The surface this nanobody covers on its target, a putative oxidoreductase from Actinomycetes, is a largely nonpolar patch of helices beside a loop and a strand.

Target: MATSVELLGPIREVGLPEGRIRYHERGEGPPIVFVHGIIANADVWRHIVPALAQRYRCITPDWPLGEHVLPMRVGTDFSLFGLADLVDRMLAALVLNEVTMVGNDTGGAICQAVAALHPKRLARLVLTPCEAFDNFLPLPIKHLQMFGRTPAGLMGASR

Starting nanobody: QVQLVETGGGLVQAGGSLRLSCAASGNISSLNFVGWYRQAPGKQRELVAAILRSGETGYADSVQGRFTISRDNAKNAVYLQMNSLTPEDTAVYFCNALLVVPIIEGRFYLYWGQGTQVTVSS

Here is the predicted structure of the unmutated complex.
């Protein structure tokens, strides 16, 4: 079985006021930042990142949503708005612009809050589960269709 | 294009209540995120409350427990119920909406209303 490092890329860390965030990085090109749901971690993306990383710089953080290894500092704001601010601080720390954000479950809510509060660094949102349309990324988008076998409410297939 | 129109602003005594309404030209239930922002003189605009298409809500710490956002699909409107108002709540309140369009590669659009003044007197 391939490891998370083999599928998602090398482990890195970034220091933020809230604490350190562990993430994987794989591929080059326009950045995609993934936001997993509660009681999950970056490993949920293991089946789609290898294909997307052929064209995109894929960044898969372990967000502080229950299965993160690195603890956050005491007093960290885990509300929807606090998490959106945390995400934006990570984008700033990595100097990311024109970001496509991909969110699953609660991660989708966080992505929407990031777009509403901090749209400047974002270019696109991909919300899973999403309705019947799956054409919003080039060819590797078919891999998002595979999500329908794992998280509730994933997109229907359409080409 | 979505047009948003705010109503319900006005002058109210401290401790009082107001209910703001945001009416949309399109189907408000199709918007991914509807939020209320406020901007006091000399300050940056801040998001105070939001409701997602799923029904999930969020609030700024400064209004938590006093403000309630809700959506009424039958009236095609989003409301902000503001209770226990203080002079620090004085601001222009704006309705904002986020629309994500998956067919156009996940592009998103933000729409703004023109704002409604809320003034809380001591």
């Amino acid at each position: 079985m391939a490891t998370s490092v083999e599928l998602l890329g090398p482990i890195r860390e970034v220091g933020l006021p809230e604490g350190r965030i562990r993430y994987h990085e794989r591929g080059e090109g326009p950045p995609i930042v993934f936001v997993h749901g509660i009681i999950a971690n970056a490993d949920v993306w293991r089946h789609i990142v290898p294909a997307l990383a052929q064209r995109y710089r894929c960044i898969t953080p372990d967000w502080p949503l229950g299965e993160h290894v690195l603890p956050m500092r005491v007093g960290t704001d885990f509300s929807l708005f606090g998490l959106a601010d945390l995400v934006d601080r990570m984008l700033a720390a990595l100097v990311l612009n024109e970001v496509t954000m991909v969110g699953n479950d609660t991660g989708g809510a966080i992505c929407q809050a990031v777009a509403a509060l901090h749209p400047k660094r974002l270019a696109r949102l991909v919300l899973t589960p999403c309705e019947a349309f799956d054409n919003f990324l080039p060819l590797p988008i078919k891999h998002l269709q595979m999500f329908g076998r794992t998280p509730a409410g994933l997109m229907g297939a359409s080409r | 294009q979505v047009q948003l129109v705010e109503t319900g602003g006005g002058l109210v005594q401290a401790g009082g209540s107001l209910r703001l309404s945001c009416a949309a030209s399109g189907n408000i239930s199709s918007l991914n995120f509807v939020g209320w922002y406020r901007q006091a003189p000399g300050k940056q605009r801040e998001l105070v409350a939001a409701i997602l298409r799923s029904g999930e809500t969020g609030y700024a710490d400064s209004v938590q427990g006093r403000f309630t956002i809700s959506r009424d699909n039958a009236k095609n409107a989003v409301y902000l119920q503001m209770n226990s108002l203080t002079p620090e709540d004085t601001a222009v309140y704006f309705c904002n909406a986020l629309l994500v369009v998956p067919i156009i590669e996940g592009r998103f659009y933000l729409y703004w209303g023109q704002g409604t003044q809320v003034t809380v007197s001591s």

Residues are numbered sequentially along each chain, not by an antibody scheme. All structures and binding outcomes here are computed, not measured. Each variant makes its swaps in the template, the best binder so far.

### Position 32

Problem: N32 in CDR1 only grazes the target's Q112 and L127. What does N32H do?

Solution: The variant ranks worse and is set aside. It has no reliable pose, so contacts cannot explain the loss, though a ring may fit this edge poorly.

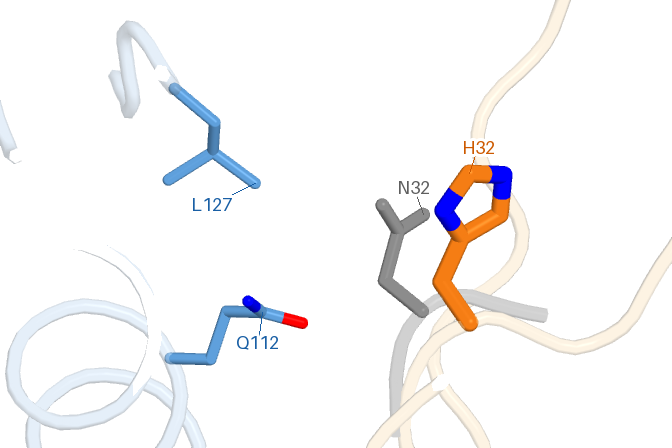
N32H near target Q112 and L127, with the old side chain gray, the new one orange and target residues blue. Each close-up shows one of several predicted models, with close polar atoms joined by dashes; a bond that most other predictions lack is treated as absent in the text.

### Position 108

Problem: F108 in CDR3 lies against the target's A115, P119, L122, A123 and R124. How does F108L fare?

Solution: Predicted binding is reduced, and F108 stays. The model cannot place the variant confidently. Leucine is also nonpolar, but probably covers this patch less well than a flat ring.

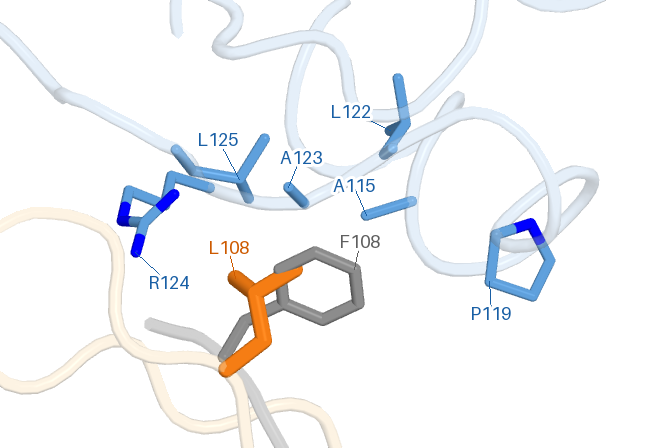
F108L, overlaid on the earlier pose, beside target A115, P119 and L122 to L125.

### Position 58

Problem: G58 in CDR2 scarcely reaches the target's L80 and F81. What follows from G58A?

Solution: The modelled interaction gets stronger, and this becomes the template. The pose shifts, and A58 rests against both residues. Its methyl group plausibly fills a nonpolar gap that glycine leaves open.

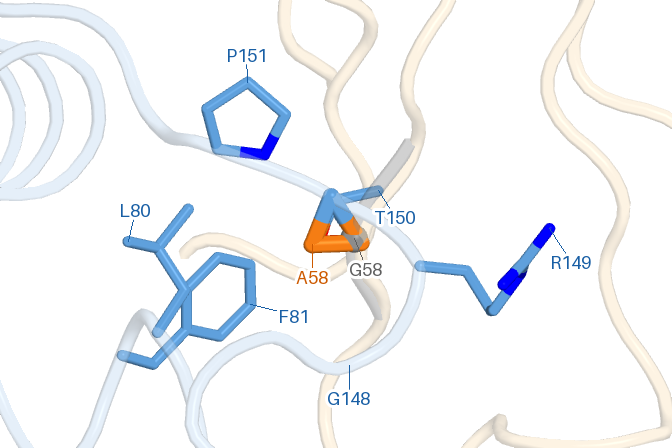
G58A with target L80, F81 and G148 to P151, the old binder overlaid on the new pose.

### Position 102

Problem: P102 in CDR3 makes no lasting contact with the target. Does P102E matter?

Solution: The variant is a better predicted binder, so the swap is kept. The pose moves, but E102 has no steady partner either, leaving the gain unexplained by its contacts. Losing proline's backbone constraint may let the loop settle differently.

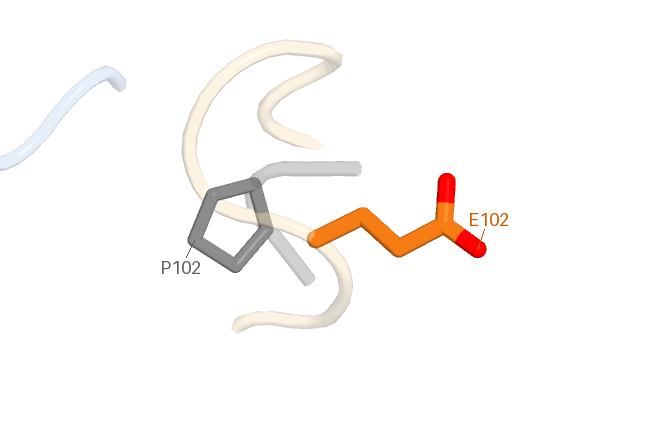
P102E, with no target residue near enough to draw.

### Position 58 again

Problem: The binder's A58 sits against the target's L80 and F81. What happens with A58E?

Solution: It ranks worse, and alanine remains. E58 still touches both residues and even adds a hydrogen bond to the backbone of L80. That bond probably does not repay the cost of drawing a charge out of water onto a nonpolar surface.

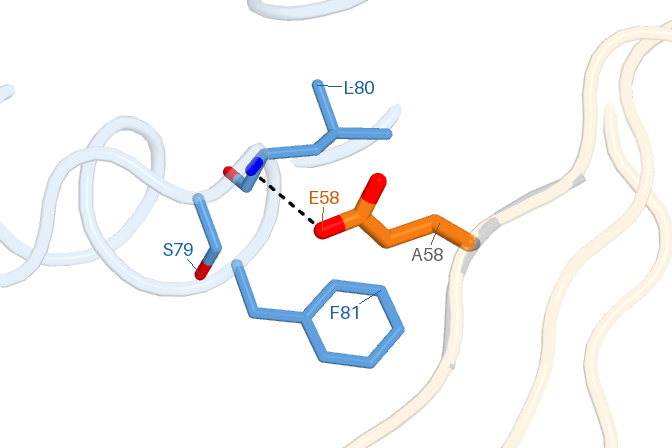
A58E beside target S79, L80 and F81, the old binder overlaid on the new pose.

### Positions 98 and 110

Problem: In CDR3, L98 meets the target's Q112 and A115, while L110 meets its P119. What does L98F+L110V do?

Solution: The modelled interaction gets much weaker, and both leucines stay. No dependable pose emerges. Phenylalanine might crowd the helix, or valine might fall short of P119, but the pair cannot be separated.

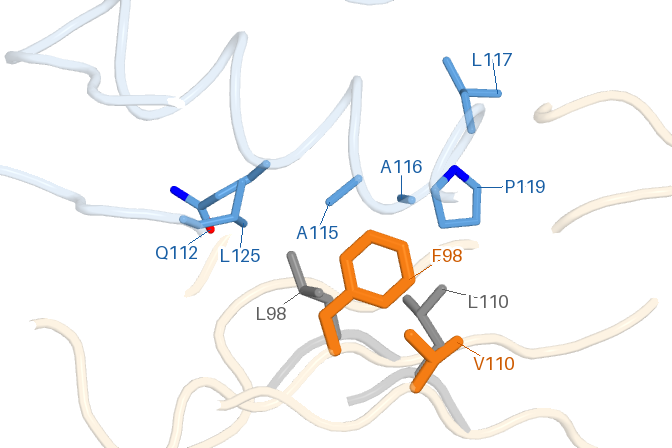
L98F+L110V, overlaid on the earlier pose, with target Q112, A115, A116, L117, P119 and L125.

### Position 100

Problem: In the template, V100 of CDR3 leans on the target's L125. How does V100I compare?

Solution: Predicted binding is improved, and the template takes the swap. I100 reaches the target's L127 as well as L125, although the binder's E105 loses a backbone hydrogen bond to target R124. The extra carbon likely gives fuller coverage of the strand's leucines.

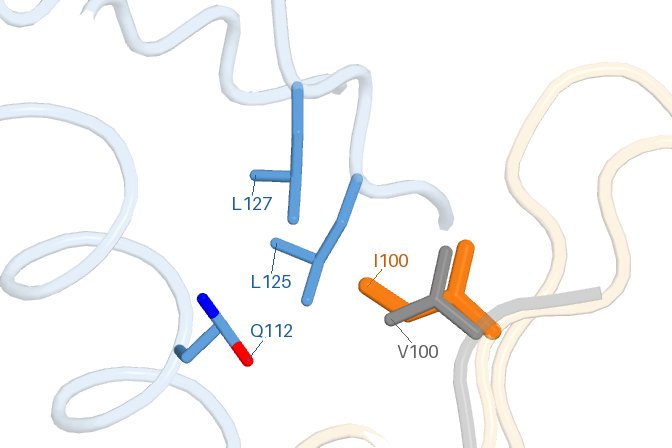
V100I with target Q112, L125 and L127.

### Positions 59 and 110

Problem: Y59 in CDR2 just brushes the target's F81, and the binder's L110 rests on target P119. What comes of Y59H+L110F?

Solution: This variant is predicted to bind far worse and is dropped. Its pose is too uncertain to read. Both variants that replace L110 fare badly, which hints that leucine suits the spot, but each carries a second swap.

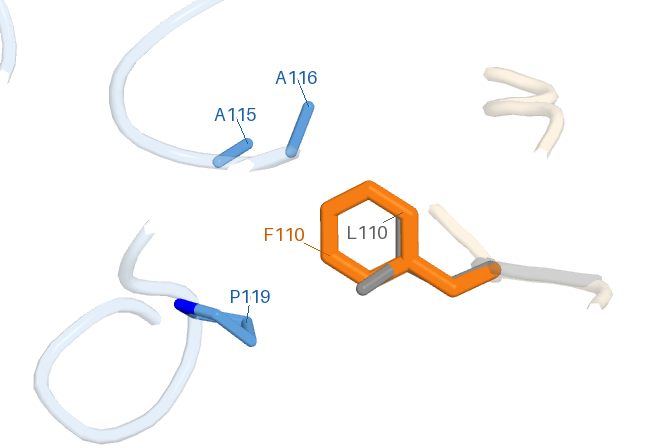
L110F, overlaid on the earlier pose, near target A115, A116 and P119.

### Positions 32 and 105

Problem: The binder's N32 lightly touches target Q112 and L127, and E105 in CDR3 now only skims target R124 and V126. What about N32D+E105T?

Solution: It ranks far worse, with no trustworthy pose, and the template stands. One swap puts a charge near a leucine, and the other removes a charge near an arginine. Either could be costly.

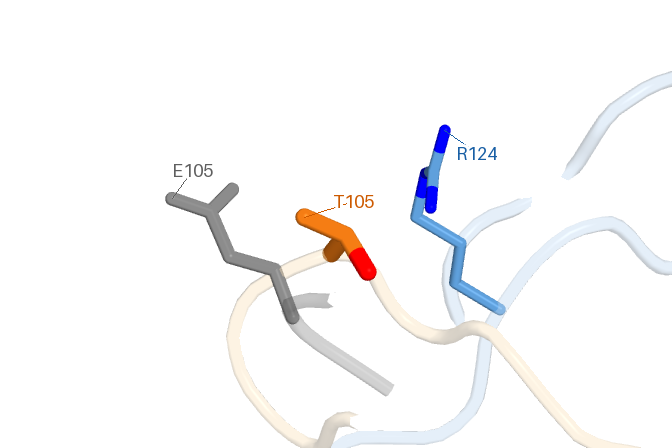
E105T, overlaid on the earlier pose, beside target R124.

### Positions 33 and 50

Problem: F33 in CDR1 covers the target's Q112, A113 and A116, and A50 in CDR2 abuts its F81. What is the effect of F33S+A50V?

Solution: Predicted binding is greatly reduced, so neither swap is kept. The model finds no convincing placement. Serine gives up a broad nonpolar face, and valine may crowd F81, but their shares of the loss are unknown.

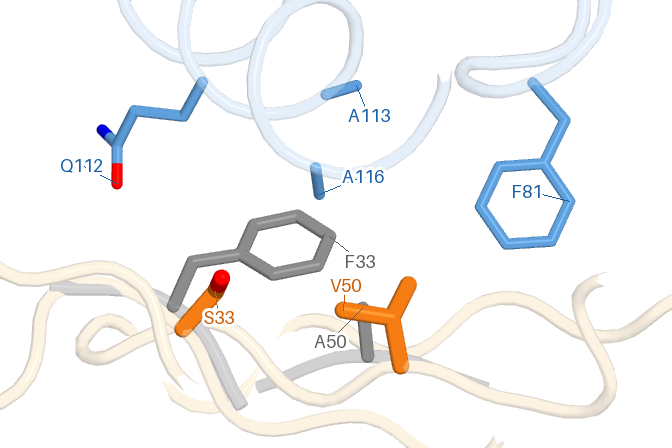
F33S+A50V with target F81, Q112, A113 and A116.

### Position 108 again

Problem: The binder's F108 now contacts target A115 and the stretch from L122 to L125. How does F108I fare?

Solution: The variant is a far poorer predicted binder, its pose is unresolved, and F108 remains. As with leucine, nonpolar character alone seems insufficient. Isoleucine's branch next to the backbone may make it an especially awkward substitute for the ring.

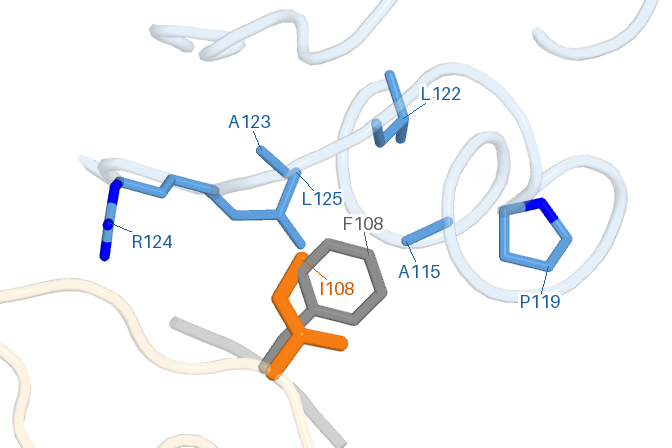
F108I, overlaid on the earlier pose, against target A115, P119 and L122 to L125.

### Positions 32 and 59

Problem: The binder's N32 is in marginal contact with target Q112 and L127, as is its Y59 with target F81. What does N32R+Y59F bring?

Solution: It ranks far worse and is discarded. R32 lies against L127, while F59 still hardly touches F81. The binder's E105 regains its backbone hydrogen bond to target R124, but its L98 loses contact with target L125. A bulky charge beside L127 may be unwelcome, though the lost tyrosine hydroxyl could also matter.

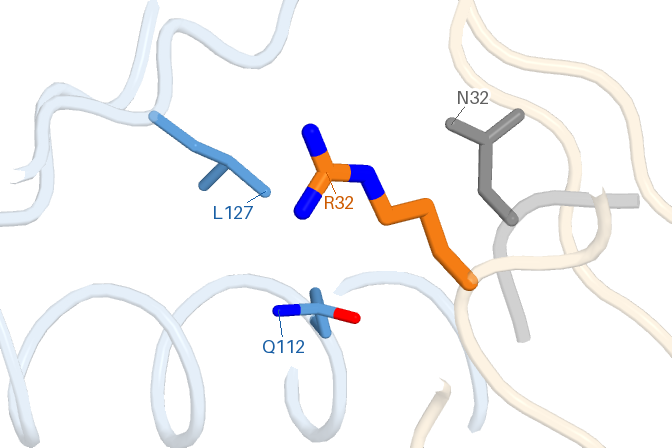
N32R beside target Q112 and L127.

### Positions 31 and 52

Problem: L31 in CDR1 has no steady target contact, and L52 in CDR2 touches the target's A109. What happens with L31F+L52W?

Solution: The modelled interaction gets stronger, and both swaps enter the template. W52 spreads over target L80, A109 and Q112 and hydrogen-bonds to the backbone of A109, while F31 finds no regular partner. The binder's N96 gains a hydrogen bond to the backbone of target A116, and its L110 now touches A116, though its A58 loses target L80. Tryptophan's broad ring and NH donor offer a plausible explanation, but neither swap is tested alone.

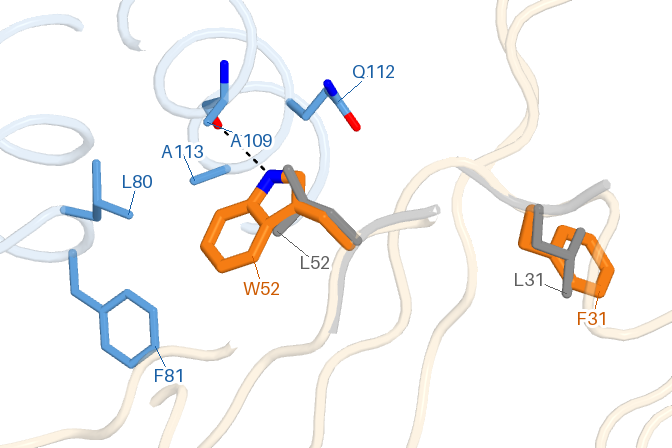
L31F+L52W with target L80, F81, A109, Q112 and A113.

### Positions 56 and 96

Problem: E56 in CDR2 has no lasting hold on the target, and N96 in CDR3 hydrogen-bonds to the backbone of target A116. How does E56M+N96Q compare?

Solution: The pair is predicted to bind better and is carried forward. M56 settles on target L80, and Q96 keeps the hydrogen bond while also pressing against A116. The binder's A60 loses contact with target F81, and its L110 with A116. Trading a charge for a nonpolar chain near L80 may help, as may the longer amide, and the credit cannot be divided.

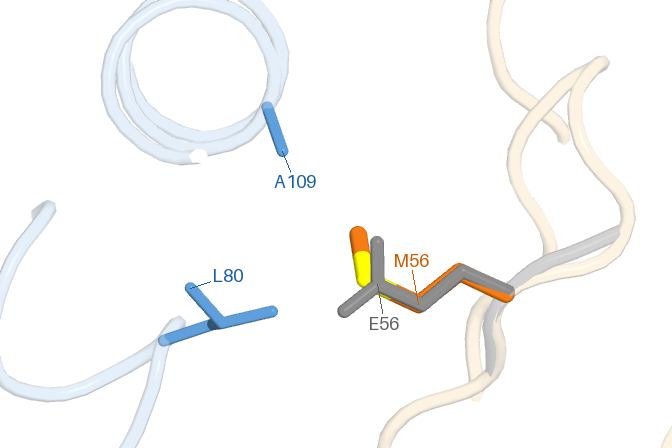
E56M near target L80 and A109, the old binder overlaid on the new pose.

### Position 108 in the current template

Problem: The binder's F108 spans target A115, P119 and L122 to L125. What does F108L do in this setting?

Solution: Predicted binding is reduced, and phenylalanine is retained. L108 keeps the other contacts but no longer reaches P119, supporting the idea that the ring's breadth matters.

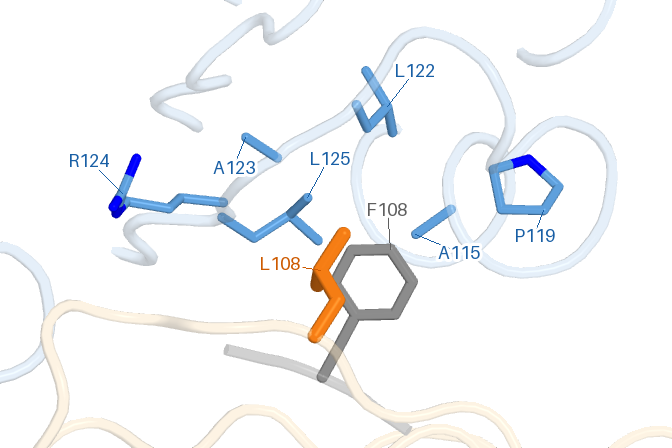
F108L with target A115, P119 and L122 to L125.

### What the target wants

The best design carries L31F+L52W+E56M+G58A+N96Q+V100I+P102E. It ranks far better than the start, and its interface is predicted with confidence.

Final nanobody: QVQLVETGGGLVQAGGSLRLSCAASGNISSFNFVGWYRQAPGKQRELVAAIWRSGMTAYADSVQGRFTISRDNAKNAVYLQMNSLTPEDTAVYFCQALLIVEIIEGRFYLYWGQGTQVTVSS

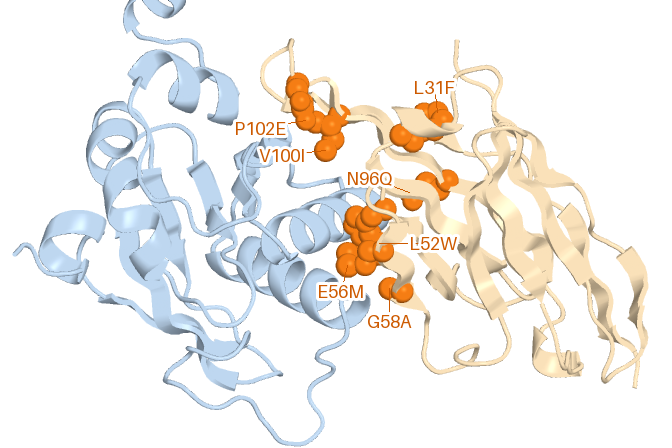
The final complex, with the target pale blue, the binder pale orange and the side chains that differ from the start as orange spheres.

The predictions favor nonpolar side chains matched in size to each patch. Around target L80 and F81, the binder uses small alanines at 50 and 58, with framework L47 and flexible M56. Along the helix from target A109 to A116, it lays F33, W52 and L98. Toward the target's loop and strand, the models prefer the ring of F108, with L110 on target P119 and I100 on target L125 and L127.

The hydrogen bonds largely involve backbone. The binder's Y37 and Q96 bond to the backbone of target A116, and W52 to that of A109. Its G106 pairs backbone to backbone with target L125, and E105 makes a backbone hydrogen bond with target R124.

The models disfavor glutamate at binder position 58, leucine or isoleucine at 108, and histidine at 32. Charges at 32 and replacements of F33, A50, Y59, L98, E105 or L110 also call for caution, though that evidence comes only from paired swaps.